# Substitutions in an antibody Fv against Xanthomonas TraD

The binder, an antibody Fv, covers two helical stretches and their connecting loop on the conjugal transfer protein TraD from Xanthomonas. This surface mixes charged side chains with hydrophobic ones.

Target sequence: MSEKRAHEIARLERIVAAQRERLTKLKEAEVKAQRAARRAQLTRLKIAAGGLVSIAGLLEEDRGFVLGALLQVRDAMSKPEWSEAQYLALKRLGDTELAAREAQRKFGNGSMEE

Starting design: VH: QVQLQESGPGLVKPSETLSLTCTVSGFSASDSSVHWVRQAPGKGLEWLGVIDGEGDAVYNTPFTSRLTISVDTSKNQFSLKLSSVTAADTAVYYCARADKKALSHWGQGTLVTVSS VL: EIVLTQSPDFQSVTPKEKVTITCRASQSVYMQLHWYQQKPDQSPKLLIKHATELASGIPSRFSGSGSGTDFTLTINSLEAEDAATYYCQQSLIPPYTFGQGTKLEIK

Co-folded model of the target and the binder:
Amino acid sequence: MSEKRAHEIARLERIVAAQRERLTKLKEAEVKAQRAARRAQLTRLKIAAGGLVSIAGLLEEDRGFVLGALLQVRDAMSKPEWSEAQYLALKRLGDTELAAREAQRKFGNGSMEE
Amino acid sequence: QVQLQESGPGLVKPSETLSLTCTVSGFSASDSSVHWVRQAPGKGLEWLGVIDGEGDAVYNTPFTSRLTISVDTSKNQFSLKLSSVTAADTAVYYCARADKKALSHWGQGTLVTVSS
Amino acid sequence: EIVLTQSPDFQSVTPKEKVTITCRASQSVYMQLHWYQQKPDQSPKLLIKHATELASGIPSRFSGSGSGTDFTLTINSLEAEDAATYYCQQSLIPPYTFGQGTKLEIK
């Protein structure tokens, strides 16, 4: 009776230990998956930004020049005198170009898509 | 003296459109940006969007499909419409004038309750 | 989206003590950070603009410091009327998000 109970206790302890290790590995896998998903998202954002540089006609321009232009806008935005209206004017300029390019692509290519 | 006043119905049924007006004085709607901010009971401030005097607006991401902000410069009025409301849209709604992007003047706020 | 994280969420303080509230941005907002005070059942009120500039009509016991990602609001000698919730807000890029708030109560 005592020996039989001791074997059952040991058996249950092994099961609990195995499930705890499995839980730890599942938690670690989830963290790894979340990090991988974040990296993939960042890569997609970088490719999309490169597409905008291409649309602006600057893809093959000097890298220092392209970066300098972007840094000038960032520096302007960091100053107190930068307004929401200036932000919205730039957004409208870009949105207008994106809309015009989309219309020409559909018209010229007969609705060919990605 | 700069003043902003929100107005609109205090009760809106679920799935309907919440519609608010911000009437401003002491400055021209054509010369300033106005922000909309809301606060659910017992919760923090949530930025909804901004509009300038030209009628250009930017919305917070969760609201881009449901939110429209507009301006009528001839009436010195800003408007907010939020479609397909639920109980989660129950809040005090504020309009606020920006001065170099700081929200320097706020309306008193209007409570909108979404309930059957 | 730029996330602003305030610390602490809540603080119970004695009058005349110095109070420090922090706001951390998930990326640099330079000096484009503002502080607001909201008393119960009132609209928010601008305290500090552009990280360090005291807004019109605000008592000099309030001050702001920091730049980039780390910002601090300081109340140098707390008065009973300063019991309120305090919010930071960034204005560099939309959405112009707020921090979650810091509630100050008087002991």

All structures and binding outcomes here are computed predictions, not measurements. Numbering is sequential along each chain. Binder residues are marked VH or VL, and unmarked residues belong to the target, whose loop runs from Lys79 to Ser83. Each step is made on, and compared with, the current lead, initially the starting design.

## VH D52L

After VH D52L, in CDR-H2, the binder is predicted to hold the target about as tightly as the current lead does. The aspartate rests against Leu88, while leucine also reaches Glu84 and Ala85. Neighbouring binder residues lose packing, which may offset that gain, and the aspartate stays.

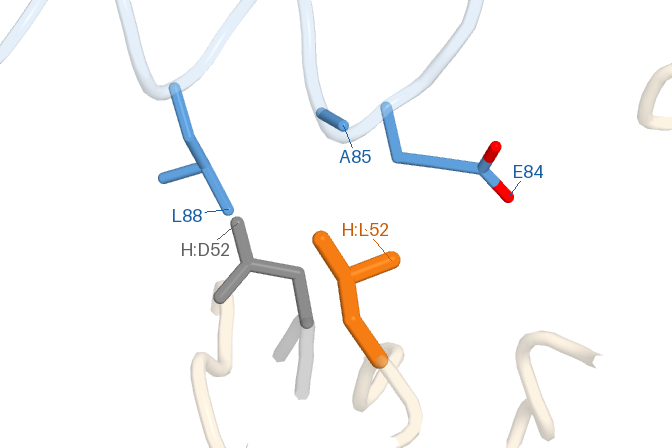
VH D52L, with the old side chain in gray, the new one in orange and target residues Glu84, Ala85 and Leu88 in blue. Each close-up shows one of several predicted models, with close polar atoms joined by dashes; the discussion ignores those that don't recur across predictions.

## VH H35Y

With VH H35Y, in CDR-H1, predicted binding holds steady. Histidine and tyrosine each lie against Glu84 and hydrogen bond to it, so either polar ring seems to suit the carboxylate. The lead keeps histidine.

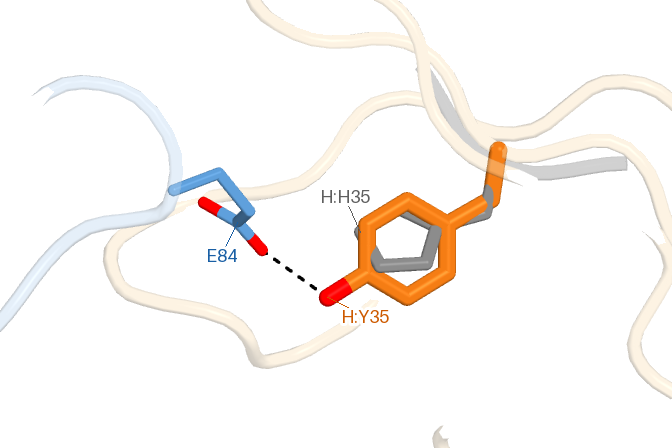
VH H35Y beside target Glu84.

## VL L92F

The VL L92F substitution, in CDR-L3, boosts predicted affinity and is carried forward. Leucine contacts only Met77, whereas phenylalanine extends to Ser78 as well. The broader ring probably covers this helix better, although VL Tyr96 loses its contact with Glu84.

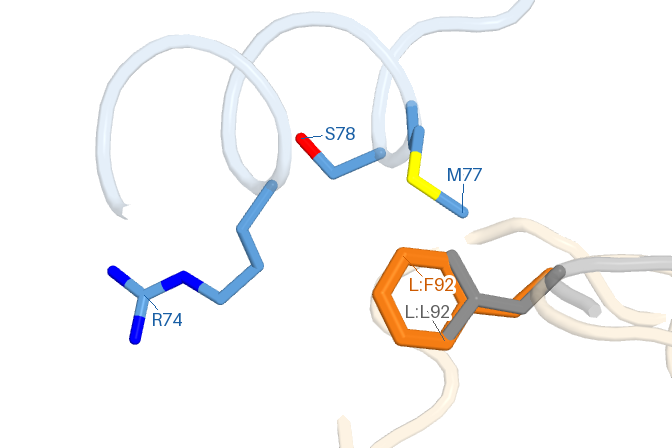
VL L92F with target Arg74, Met77 and Ser78.

## VH V50H

Following VH V50H, in CDR-H2, the binder is expected to bind far more weakly. Valine only grazes Glu84, and the variant cannot be placed reliably on the target. A larger, polar ring may not fit here, and valine is retained.

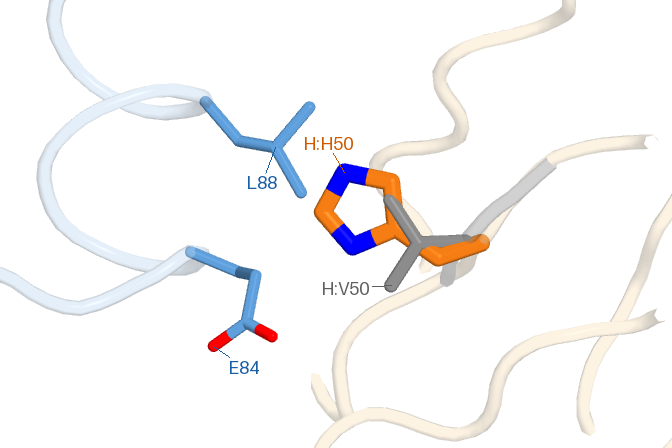
VH V50H laid onto the earlier design's pose, with target Glu84 and Leu88.

## VH S33G

After VH S33G, in CDR-H1, modelled binding is about as tight as before. Serine touches Glu84, while glycine makes no lasting contact, and VH Val58 gains one with Tyr87. The serine side chain appears dispensable, but the lead is unchanged.

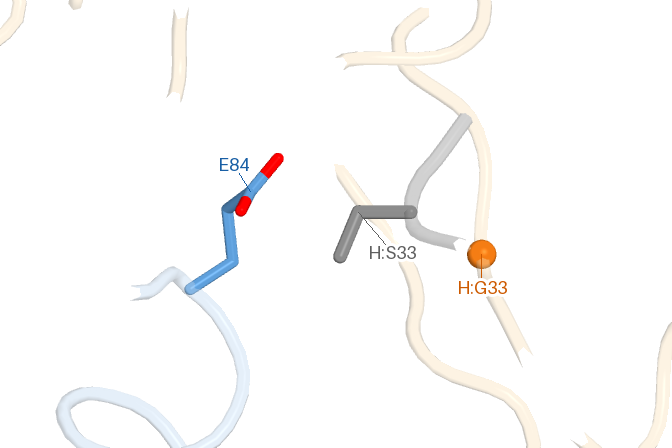
VH S33G near target Glu84.

## VL Q32Y

With VL Q32Y, in CDR-L1, predicted binding deteriorates sharply. Glutamine hydrogen bonds to the backbone of Ser78 and Lys79, whereas the tyrosine variant has no dependable binding geometry. A bulky ring probably cannot reproduce the amide's fit against the main chain, and glutamine stays.

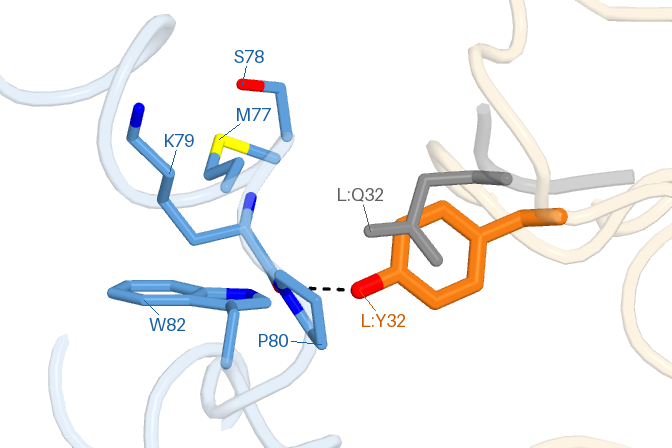
VL Q32Y with target Met77, Ser78, Lys79, Pro80 and Trp82.

## VH D52F

The VH D52F substitution compromises predicted affinity and is dropped. Aspartate lies against Leu88, but the variant's placement is uncertain. Since leucine is tolerated here, the ring's size or shape is a likelier cause than the loss of charge.

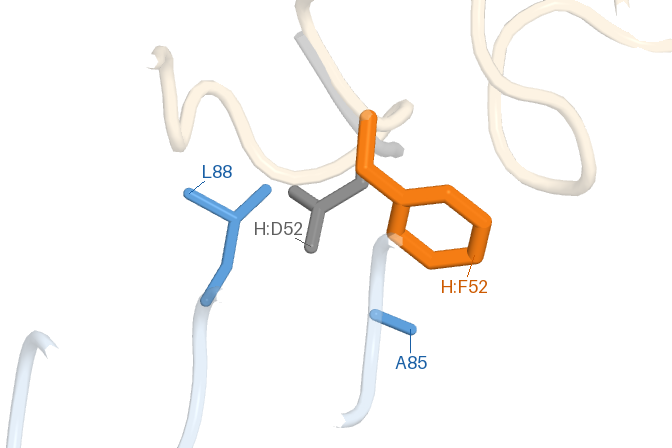
VH D52F beside target Ala85 and Leu88.

## VH A98G

Following VH A98G, in CDR-H3, the binder is predicted to bind more strongly and becomes the current lead. Both alanine and glycine merely brush Glu84, and the gains arise elsewhere. VH Lys100 meets Glu81, VH Lys101 forms a backbone hydrogen bond with Glu84, and VL His50 bonds to the backbone of Pro80. Removing the methyl group may let CDR-H3 settle closer to the target.

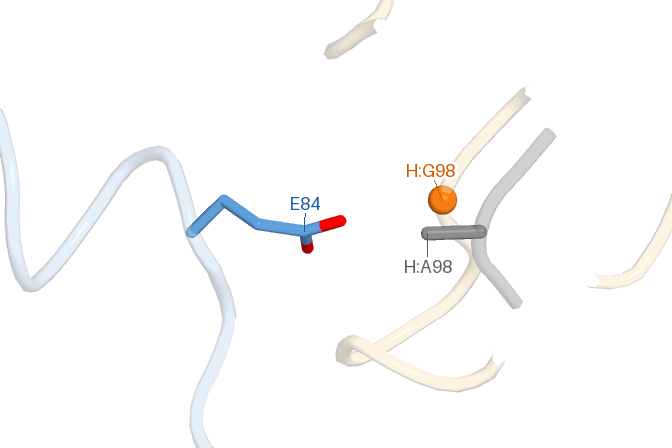
VH A98G near target Glu84.

## VL H50F

After VL H50F, in CDR-L2, the binder is modelled to hold the target far more loosely. Phenylalanine still rests on Pro80 but cannot make histidine's hydrogen bond to its backbone. Some VH contacts with Glu81 and Glu84 also disappear. A ring alone seems insufficient, and histidine is kept.

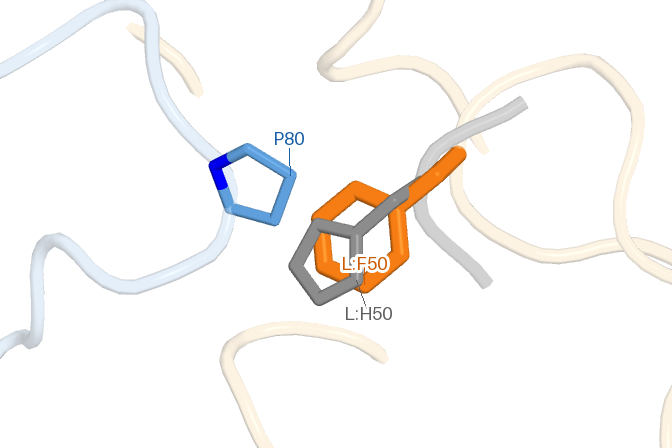
VL H50F beside target Pro80.

## VH G98H

With VH G98H, predicted binding falls far below that of the current lead. Glycine scarcely contacts Glu84, and the histidine variant yields no trustworthy placement. This fits the inference that space here is tight, and glycine remains.

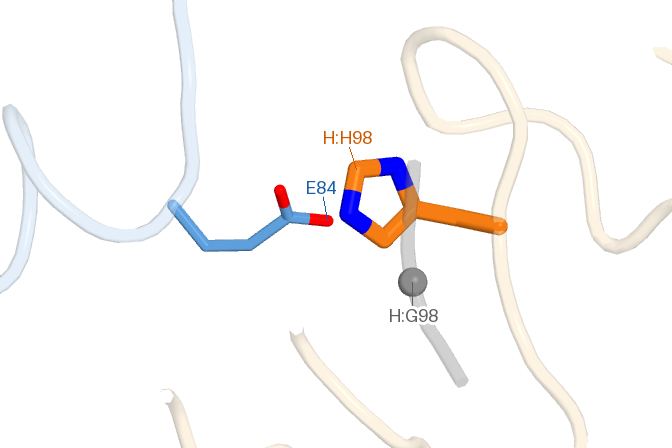
VH G98H near target Glu84.

## VL Y30S

The VL Y30S substitution, in CDR-L1, severely reduces computed affinity and is not kept. Tyrosine hydrogen bonds to Arg74 and lies against Ser78. Serine keeps only the Ser78 contact, presumably being too short to reach the arginine, and the bond from VL His50 to Pro80 is also lost.

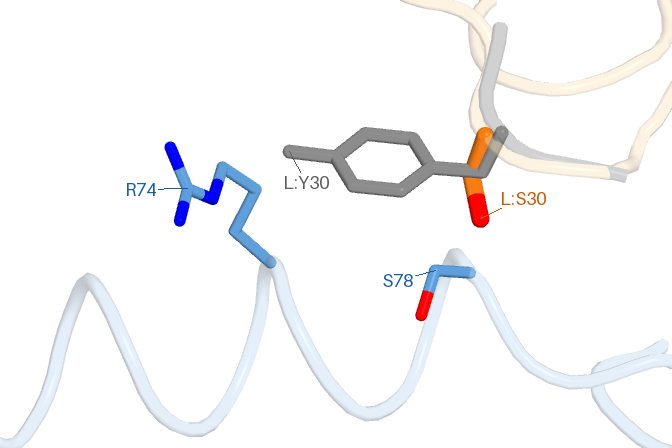
VL Y30S with target Arg74 and Ser78.

## VL Q32K

Following VL Q32K, the binder is expected to bind more weakly, so the lead stands. Glutamine now bonds to the backbone of Met77, Ser78 and Lys79, and of these bonds lysine preserves only the last. Around Glu84, VH His35 lets go while VH Lys101 gains a salt bridge and VL Tyr96 a hydrogen bond. An amide, which both donates and accepts hydrogen bonds, probably matches this backbone better than an amine.

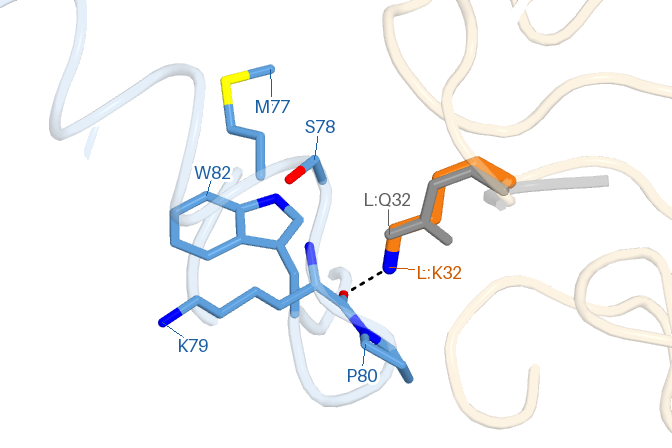
VL Q32K with target Met77, Ser78, Lys79, Pro80 and Trp82.

## VH A57Y

After VH A57Y, in CDR-H2, predicted binding is about as tight as that of the current lead. Neither residue does more than skim Leu88 and Lys91, so the ring apparently finds little extra surface. Alanine stays.

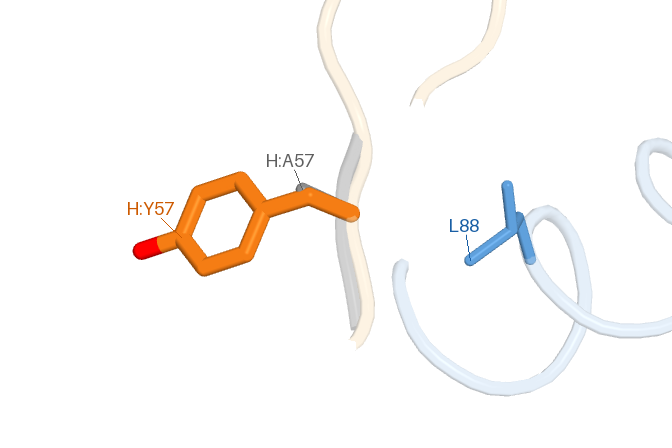
VH A57Y near target Leu88.

## VH G98Y

With VH G98Y, modelled binding deteriorates greatly. Unlike glycine, tyrosine presses against Ser83 and Glu84, but VH Asp56 and VH Val58 lose Leu88, and VH Lys100 loses Glu81. The added bulk may prop the rest of the interface open, and glycine is retained.

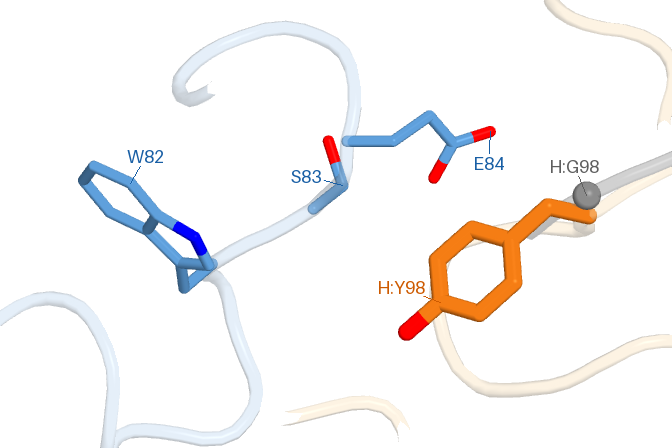
VH G98Y with target Trp82, Ser83 and Glu84.

## VL F92Q

The VL F92Q substitution lowers predicted affinity and is set aside. Phenylalanine spans Arg74, Met77 and Ser78 in the current lead, while glutamine reaches only Ser78. The bonds from VL Gln32 to Met77 and from VL His50 to Pro80 also lapse. Together with the leucine comparison, this suggests a preference for a broad hydrophobic face.

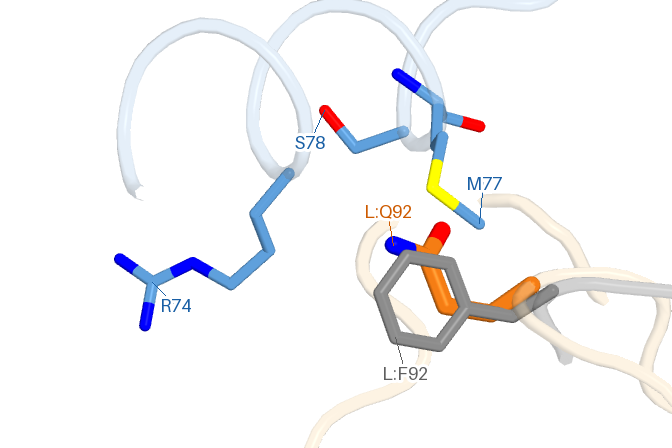
VL F92Q with target Arg74, Met77 and Ser78.

## VL Y30Q

Following VL Y30Q, the binder is predicted to bind far more weakly, and tyrosine stays. Tyrosine engages Arg74 and Ser78, while the variant's position is too uncertain to assign contacts. As with serine, polarity alone does not seem to replace the long, rigid aromatic side chain.

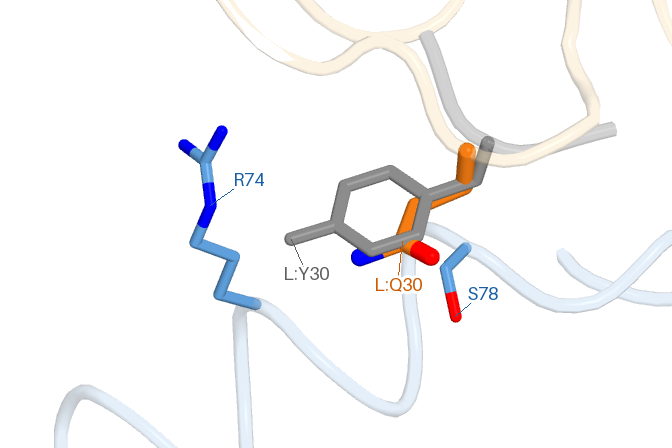
VL Y30Q with target Arg74 and Ser78.

## VH K101L

After VH K101L, in CDR-H3, the binder is predicted to hold the target more tightly, and the substitution is kept. Both residues lie along Trp82, Ser83 and Glu84 and make a backbone hydrogen bond with Glu84. Elsewhere, VH Val58 gains Tyr87 and VL Gln32 loses its bond to Ser78. These contacts do not clearly explain the improvement, though leucine may be easier to bury beside tryptophan than a charged lysine.

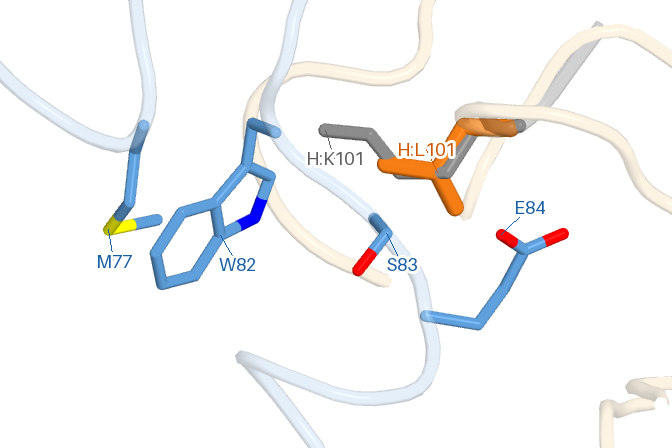
VH K101L with target Met77, Trp82, Ser83 and Glu84.

## VH A98G/K101L with VL L92F

The best design overall combines VH A98G/K101L with VL L92F. Its predicted binding is far better than that of the starting design, and its interface is modelled with moderate confidence.

Final design: VH: QVQLQESGPGLVKPSETLSLTCTVSGFSASDSSVHWVRQAPGKGLEWLGVIDGEGDAVYNTPFTSRLTISVDTSKNQFSLKLSSVTAADTAVYYCARGDKLALSHWGQGTLVTVSS VL: EIVLTQSPDFQSVTPKEKVTITCRASQSVYMQLHWYQQKPDQSPKLLIKHATELASGIPSRFSGSGSGTDFTLTINSLEAEDAATYYCQQSFIPPYTFGQGTKLEIK

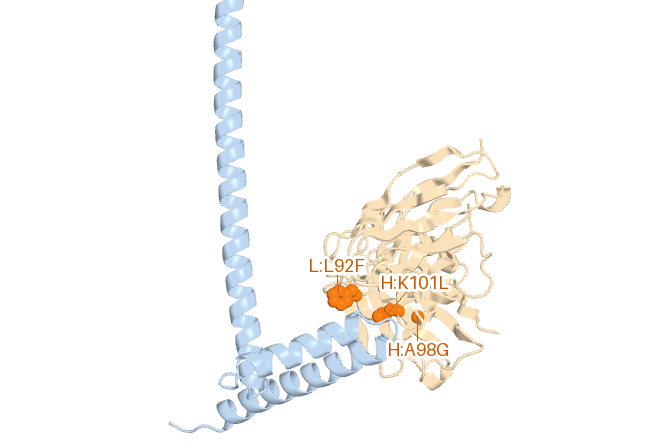
The whole final complex, with the target in pale blue, the binder in pale orange and side chains that differ from the start as orange spheres.

## What this target wants from a binder

From Arg74 to Pro80, the predictions favor aromatic cover for the helix and polar partners for the backbone. Tyrosine at VL 30 and phenylalanine at VL 92 supply the cover, while glutamine at VL 32 and histidine at VL 50 supply the hydrogen bonds.

Around Trp82 and Glu84, they favor leucine over lysine at VH 101, glycine at VH 98 and a compact valine at VH 50. Either histidine or tyrosine at VH 35 can bond to Glu84. Farther along, the final model sets VH Val58 against Tyr87 and Lys91, and VH Asp52 and VH Asp56 against Leu88, with salt bridges to Arg92. The charge at VH 52 appears optional.

The predictions argue against rings at VH 50, VH 52 and VH 98, smaller polar residues at VL 30 and VL 92, and replacements that give up hydrogen bonds to the target backbone at VL 32 or VL 50.